# A nanobody interface with Yersinia secretion protein N

The target is type II secretion system protein N from Yersinia, possibly just one domain of it. The site combines short helices near Ile4 and Ser29 with neighbouring strands and loops.

That site lies within this target sequence: MNSIGEIDNAPLYHGDLKLVGVLKHTDESKSIAIIDTGMEQKTYFIGDVIENINIFLVKIFIDKITISDGTTYYSLILLE

The starting nanobody is: EVQLVESGGGLVQAGGSLRLSCVASGISIDGKALAWYRQPPGNERDWVATISRSGTYYADSVKGRFTVSRDNAKNTLYLQMNSLEPEDTATYYCWDFRNFIWGQGTLVTVSS

The two are predicted to dock like this:
Amino acid sequence: MNSIGEIDNAPLYHGDLKLVGVLKHTDESKSIAIIDTGMEQKTYFIGDVIENINIFLVKIFIDKITISDGTTYYSLILLE
Amino acid sequence: EVQLVESGGGLVQAGGSLRLSCVASGISIDGKALAWYRQPPGNERDWVATISRSGTYYADSVKGRFTVSRDNAKNTLYLQMNSLEPEDTATYYCWDFRNFIWGQGTLVTVSS
């Protein structure tokens, strides 16, 4: 199975997380996403986990991120 | 060409320990996010552990028993598995967040 296609084209996330900022860097390990968990806004690097809900950050794009619950990928679109 | 090669799997009795290795080639793992997943027989592939720029993270089912680490000089990701249970039986894969590449996997069988 082509994992890149699943990550790049993941269906929309319908939960409580909101993507409120992205800083895209040419070195992906330095890119960050700012995510509002409903309780706080925090910065995340690729591979980081939102611990209370076991959702982890898979990939950062200019206008969205891909997240996962360990089984399924979802897209989270950057708020205006 | 980027490759990940897992090793260190085998047959072990419950309560035992194993250390898995994932040797990367074609990329440096230094500062990069990498993960371990496992696929139990007849089941979906499940997340196990991640090492990222910020730290290490674990699935609840392995927390306290498994430790992920890396050796940048050997370009190798490790998974130290202690207090193994029959439910840990699976093929273990390493995963590269940057290139979205799986290794071929290494089988761990935990007998009761």

Numbering runs sequentially along each chain rather than following an antibody scheme. All structures and effects come from comparing computed models, and none is measured. Each trial alters the reference, meaning the best design so far.

## CDR2 and CDR3

Trial 1, p.Ser52Lys/p.Tyr57Arg, comes out far behind in the prediction. In the reference, both CDR2 residues hydrogen-bond to target Asp48, while Ser52 also rests against target Gly47 and Tyr57 against Asp48 and Val49. The variant cannot be placed reliably. Positive charges might seem to suit an aspartate, but these long side chains may fit poorly, and neither can be blamed alone.

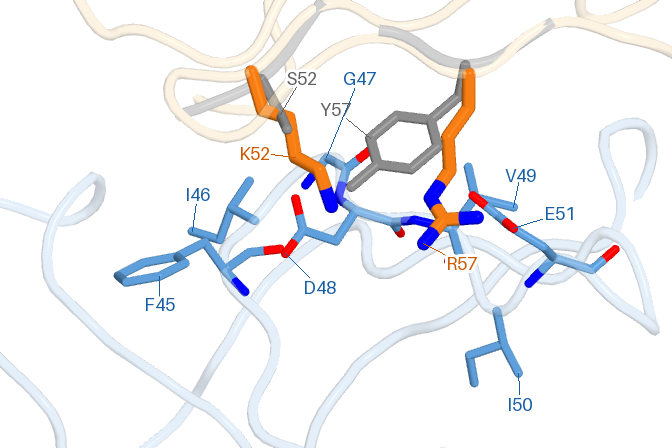
Changes p.Ser52Lys/p.Tyr57Arg are overlaid on the reference pose near target Gly47, Asp48 and Val49, with old side chains gray, new ones orange and target residues blue. Here and below, any dashes link polar atoms that lie close in one sampled model; some don't hold up in repeat predictions, and the text doesn't count them.

With p.Phe97Leu in trial 2, computed binding goes down sharply. The CDR3 phenylalanine lies against target Ile46, Gly47, Phe56 and Val58, whereas the leucine variant has no trustworthy pose. Hydrophobicity alone seems insufficient, perhaps because a flat ring covers this patch better.

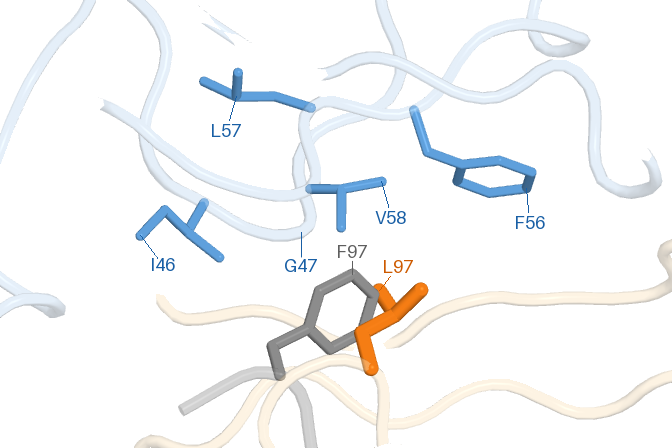
The p.Phe97Leu change is shown beside target Ile46, Gly47, Phe56 and Val58.

Trial 3, p.Asn99Leu, is predicted to be tolerated, with essentially no difference. Neither side chain at this CDR3 position touches the target consistently. Elsewhere, binder Arg53 gains a hydrogen bond to the backbone of target Ser29, and binder Trp47 loses contact with target Gly70. The reference keeps Asn99.

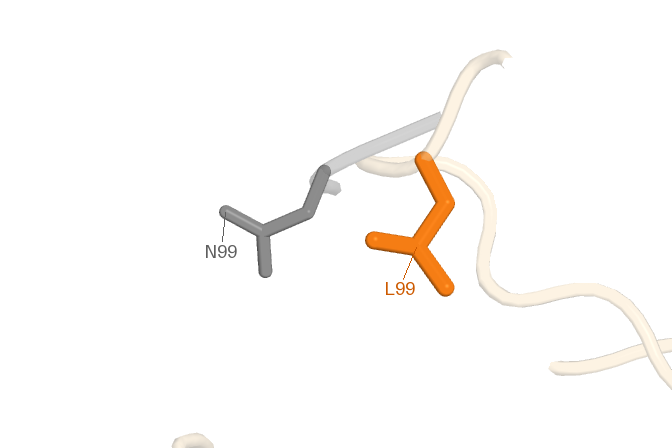
The p.Asn99Leu change is shown with no target residue close enough to draw.

The predicted effect of trial 4, p.Ser52Thr/p.Phe97Ala, is strongly negative, and the pose becomes uncertain. Alanine removes the ring that covers the target's hydrophobic patch, while threonine adds a methyl group where serine meets target Gly47 and Asp48. Either could contribute.

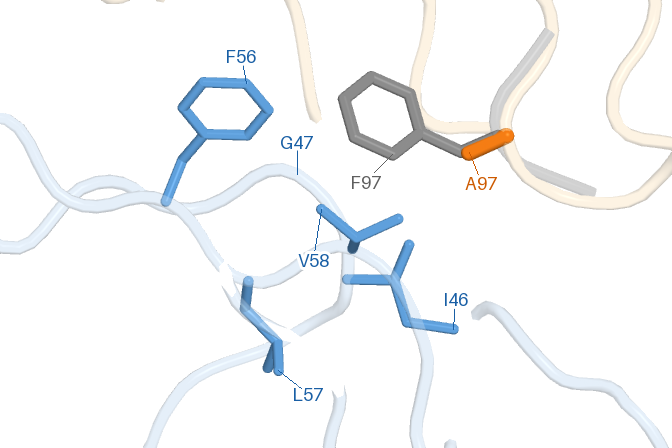
The p.Phe97Ala change is overlaid on the reference pose near target Ile46, Phe56 and Val58.

In trial 5, p.Thr50Glu is predicted to be very damaging. Thr50, in CDR2, sits against target Gly47, and glutamate yields no dependable placement. Glycine lets a partner come close to the backbone, which probably leaves little room for a long, charged group.

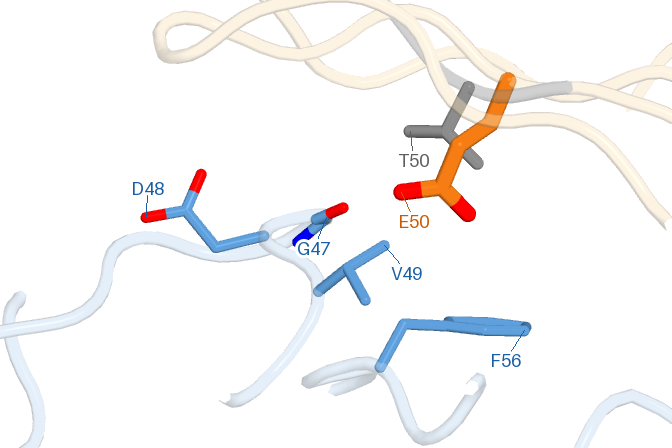
The p.Thr50Glu change is shown near target Gly47, Asp48, Val49 and Phe56.

Trial 6 tests p.Tyr57Lys alone, and computed binding falls steeply. Tyrosine offers both a hydrogen bond to target Asp48 and a broad surface against Asp48 and Val49. With lysine the pose is unresolved, suggesting that a complementary charge cannot replace that combination.

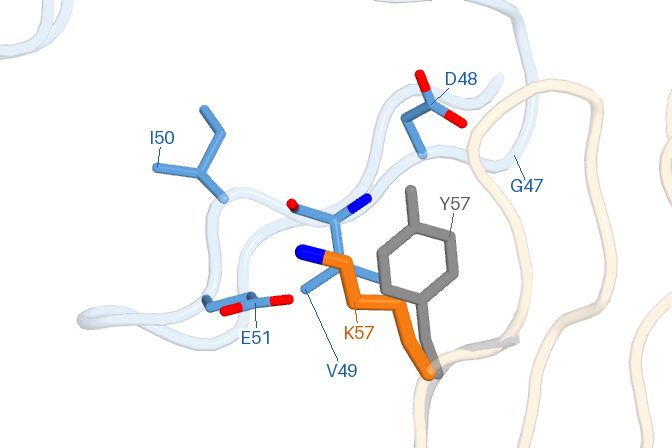
The p.Tyr57Lys change is overlaid on the reference pose beside target Asp48 and Val49.

The pair p.Tyr57Ile/p.Phe97Tyr, trial 7, also comes out far behind in the prediction, with no credible pose. Isoleucine lacks the hydroxyl for bonding to target Asp48, and tyrosine brings a hydroxyl to the nonpolar patch around target Phe56. Their effects cannot be separated.

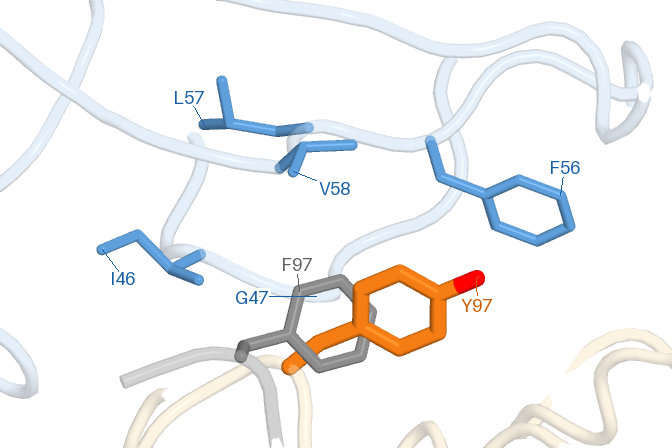
The p.Phe97Tyr change is shown near target Ile46, Phe56 and Val58.

Trial 8, p.Arg53Phe, is predicted to be harmful, though less severely. This CDR2 arginine leans on target Phe45. A second ring might seem a natural partner, yet the variant has no settled position. Arginine's flexibility or polar tip may matter.

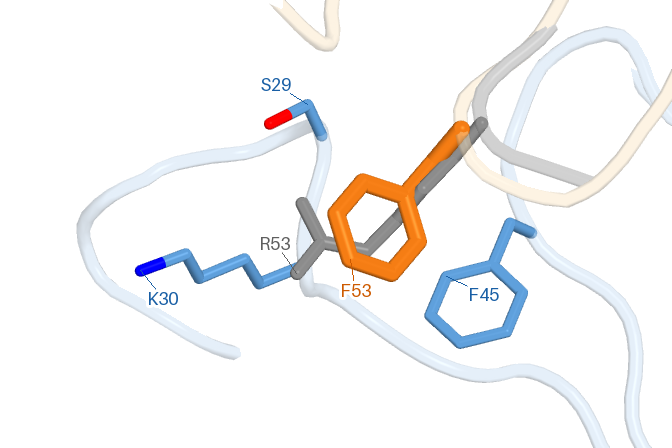
The p.Arg53Phe change is shown among target Ser29, Lys30 and Phe45.

For p.Phe97Asn in trial 9, the predicted effect is strongly negative and the pose again doubtful. A small polar amide is presumably a poor substitute for the ring against target Ile46, Gly47, Phe56 and Val58.

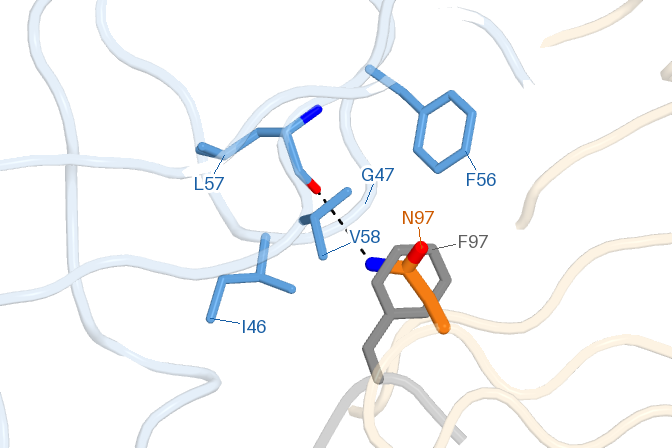
The p.Phe97Asn change is shown beside target Ile46, Gly47, Phe56 and Val58.

## CDR1 at the edge of the site

Trial 10, p.Lys32His, comes out ahead in the prediction. Lys32 forms a salt bridge with target Asp27 and a hydrogen bond to target Ser29, whereas histidine only grazes them. Binder Trp102 also loses its hydrogen bond to target Ser3. These losses do not explain the gain, although exposed salt bridges often contribute little because they compete with water. His32 joins the reference.

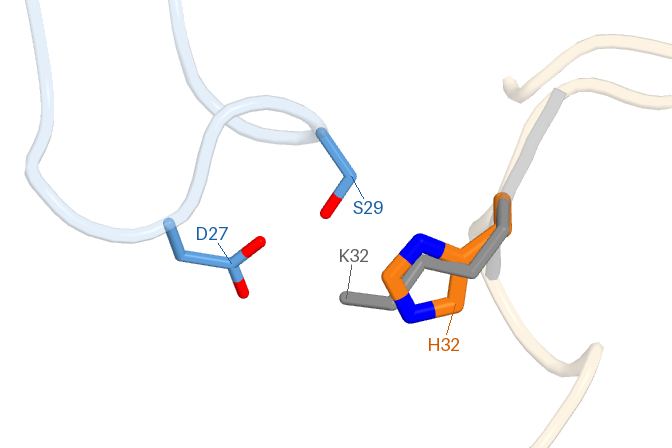
The p.Lys32His change is shown beside target Asp27 and Ser29.

## Around the target's Phe45 to Asp48 segment

Trial 11, p.Thr50Asp/p.Arg53Ser, is predicted to be highly damaging and gives no reliable pose. Aspartate puts a charge where threonine meets target Gly47, and serine shortens the side chain that reaches target Phe45. The result agrees with the earlier glutamate at binder position 50, but does not isolate either change.

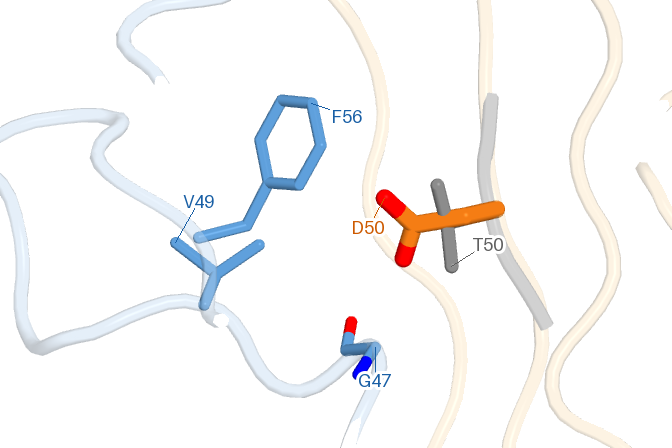
The p.Thr50Asp change is overlaid on the reference pose near target Gly47, Val49 and Phe56.

With p.Ser52Asn/p.Arg98Phe in trial 12, computed binding goes up greatly. Asn52 gives up serine's packing on target Gly47, keeps the hydrogen bond to Asp48 and adds one to the backbone of target Ile46. In CDR3, Arg98 has no consistent partner, but Phe98 settles against target Glu28, Ser29 and Ile46.

Elsewhere, binder framework residues Glu44 and Asp46 reach target Thr71, by packing and hydrogen bonding respectively. Binder Arg53 bonds to the backbone of target Ser29, while binder Phe100 loses touch with target Ile7. Both the amide and the new ring plausibly help, so the credit stays with the pair, and both enter the reference.

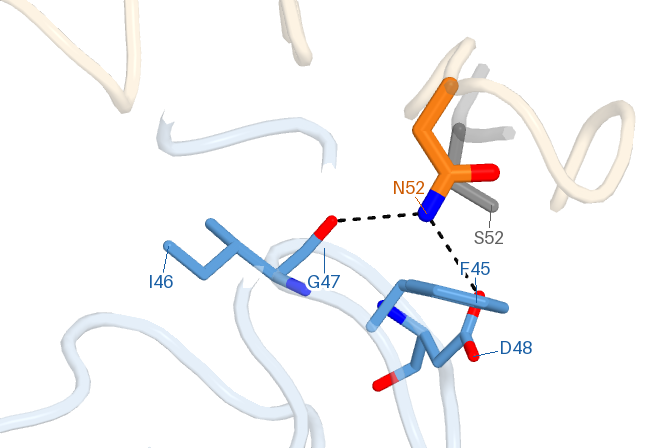
The p.Ser52Asn change is shown beside target Phe45, Ile46, Gly47 and Asp48.

## CDR3 and the target's N-terminal helix

In trial 13, p.Phe100Pro is predicted to be advantageous. Phe100 touches target Ile4 and Lys59, whereas proline nestles against Ile4 and Ile7. Its compact nonpolar ring may suit these helical isoleucines, and its restricted backbone may steady CDR3. Pro100 is carried forward.

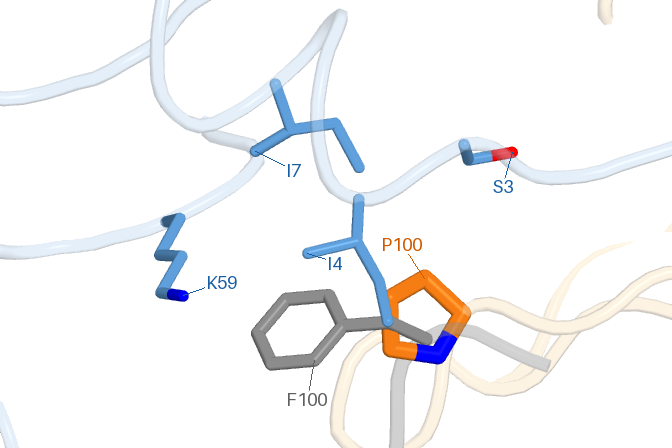
The p.Phe100Pro change is shown near target Ile4, Ile7 and Lys59.

## CDR2 and the target backbone

Trial 14, p.Asn52Phe, comes out far behind in the prediction, with an uncertain pose. Phenylalanine's side chain cannot reproduce asparagine's hydrogen bonds to target Asp48 and the Ile46 backbone, and it may also be too bulky.

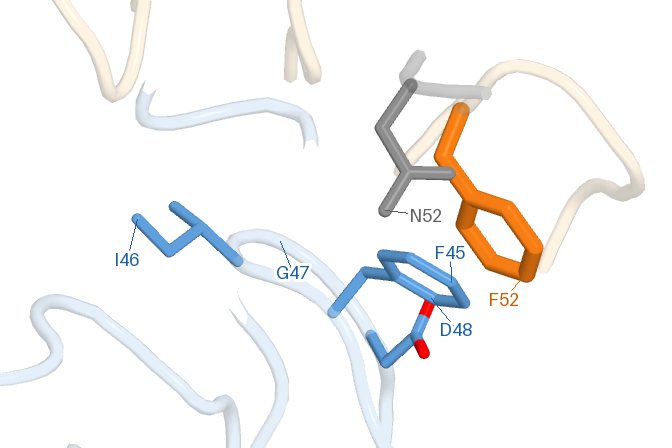
The p.Asn52Phe change is shown beside target Ile46, Gly47 and Asp48.

Computed binding drops sharply with p.Asn52Thr in trial 15, although this complex can be placed. Like the original serine, threonine touches target Gly47 and bonds to Asp48, but it misses the Ile46 backbone. Binder Glu44 and Asp46 lose target Thr71, and binder Trp47 loses its backbone hydrogen bond with target Gly70. Asparagine's amide may therefore help seat the wider interface.

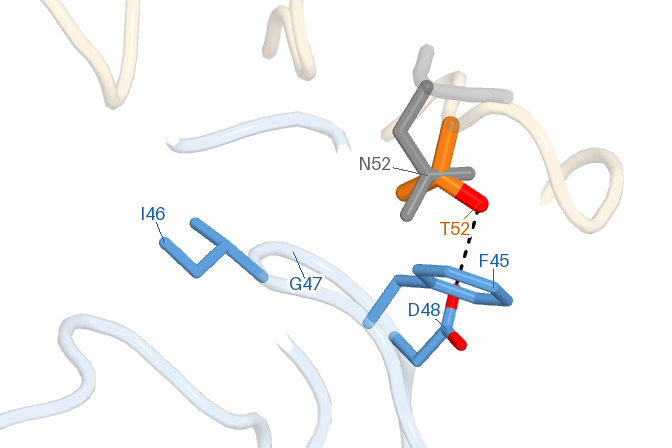
The p.Asn52Thr change is shown beside target Ile46, Gly47 and Asp48.

Trial 16, p.Asn52Gln/p.Phe97Tyr, is predicted to be very harmful and leaves no convincing pose. Glutamine's extra carbon may misalign the amide with target Ile46 and Asp48, while tyrosine again brings a hydroxyl toward target Phe56 and Val58. Neither change is tested alone.

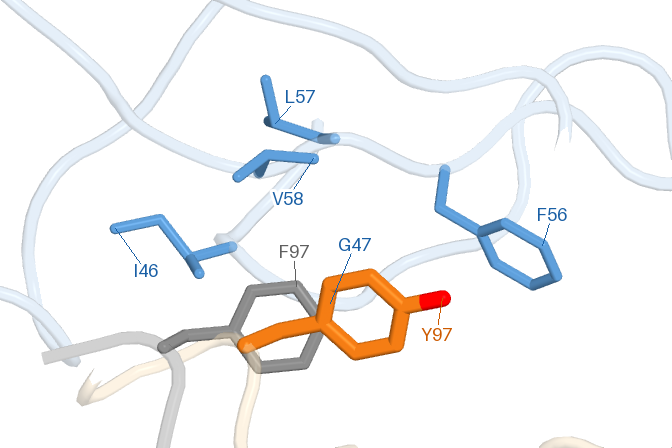
The p.Phe97Tyr change is shown near target Ile46, Phe56 and Val58.

## What the target wants from a binder

The best design carries p.Lys32His/p.Ser52Asn/p.Arg98Phe/p.Phe100Pro. It comes out far ahead of the start in the prediction, with a confidently modelled interface.

Its sequence is: EVQLVESGGGLVQAGGSLRLSCVASGISIDGHALAWYRQPPGNERDWVATINRSGTYYADSVKGRFTVSRDNAKNTLYLQMNSLEPEDTATYYCWDFFNPIWGQGTLVTVSS

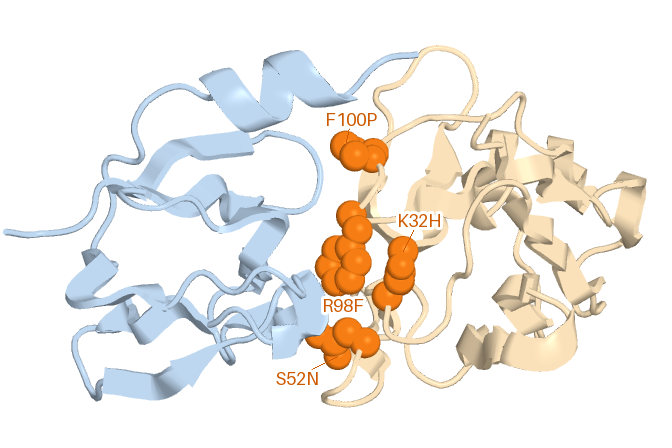
The whole final complex shows the target in pale blue and the binder in pale orange, with side chains that differ from the start as orange spheres.

The predictions favor a close fit around target residues 45 to 49. In the binder's CDR2, that means small, uncharged Thr50 against the target's Gly47, Asn52 bonding to its Ile46 backbone and Asp48, Arg53 against its Phe45, and aromatic Tyr57 at its Asp48 and Val49.

In the binder's CDR3, they favor Phe97 on the hydrophobic patch, Phe98 (tested together with Asn52) near target Ile46, and compact Pro100 against the N-terminal helix. Binder position 32 needs no salt bridge, and position 99 tolerates leucine. Framework Trp47 also packs on target Val49, Phe56 and Gly70, though it is never varied.

The models argue against acidic residues at binder position 50, threonine or bulky groups at 52, phenylalanine at 53, lysine at 57 and the tested replacements for Phe97. Near target Asp48, shape and hydrogen-bond geometry appear to count for more than an opposite charge.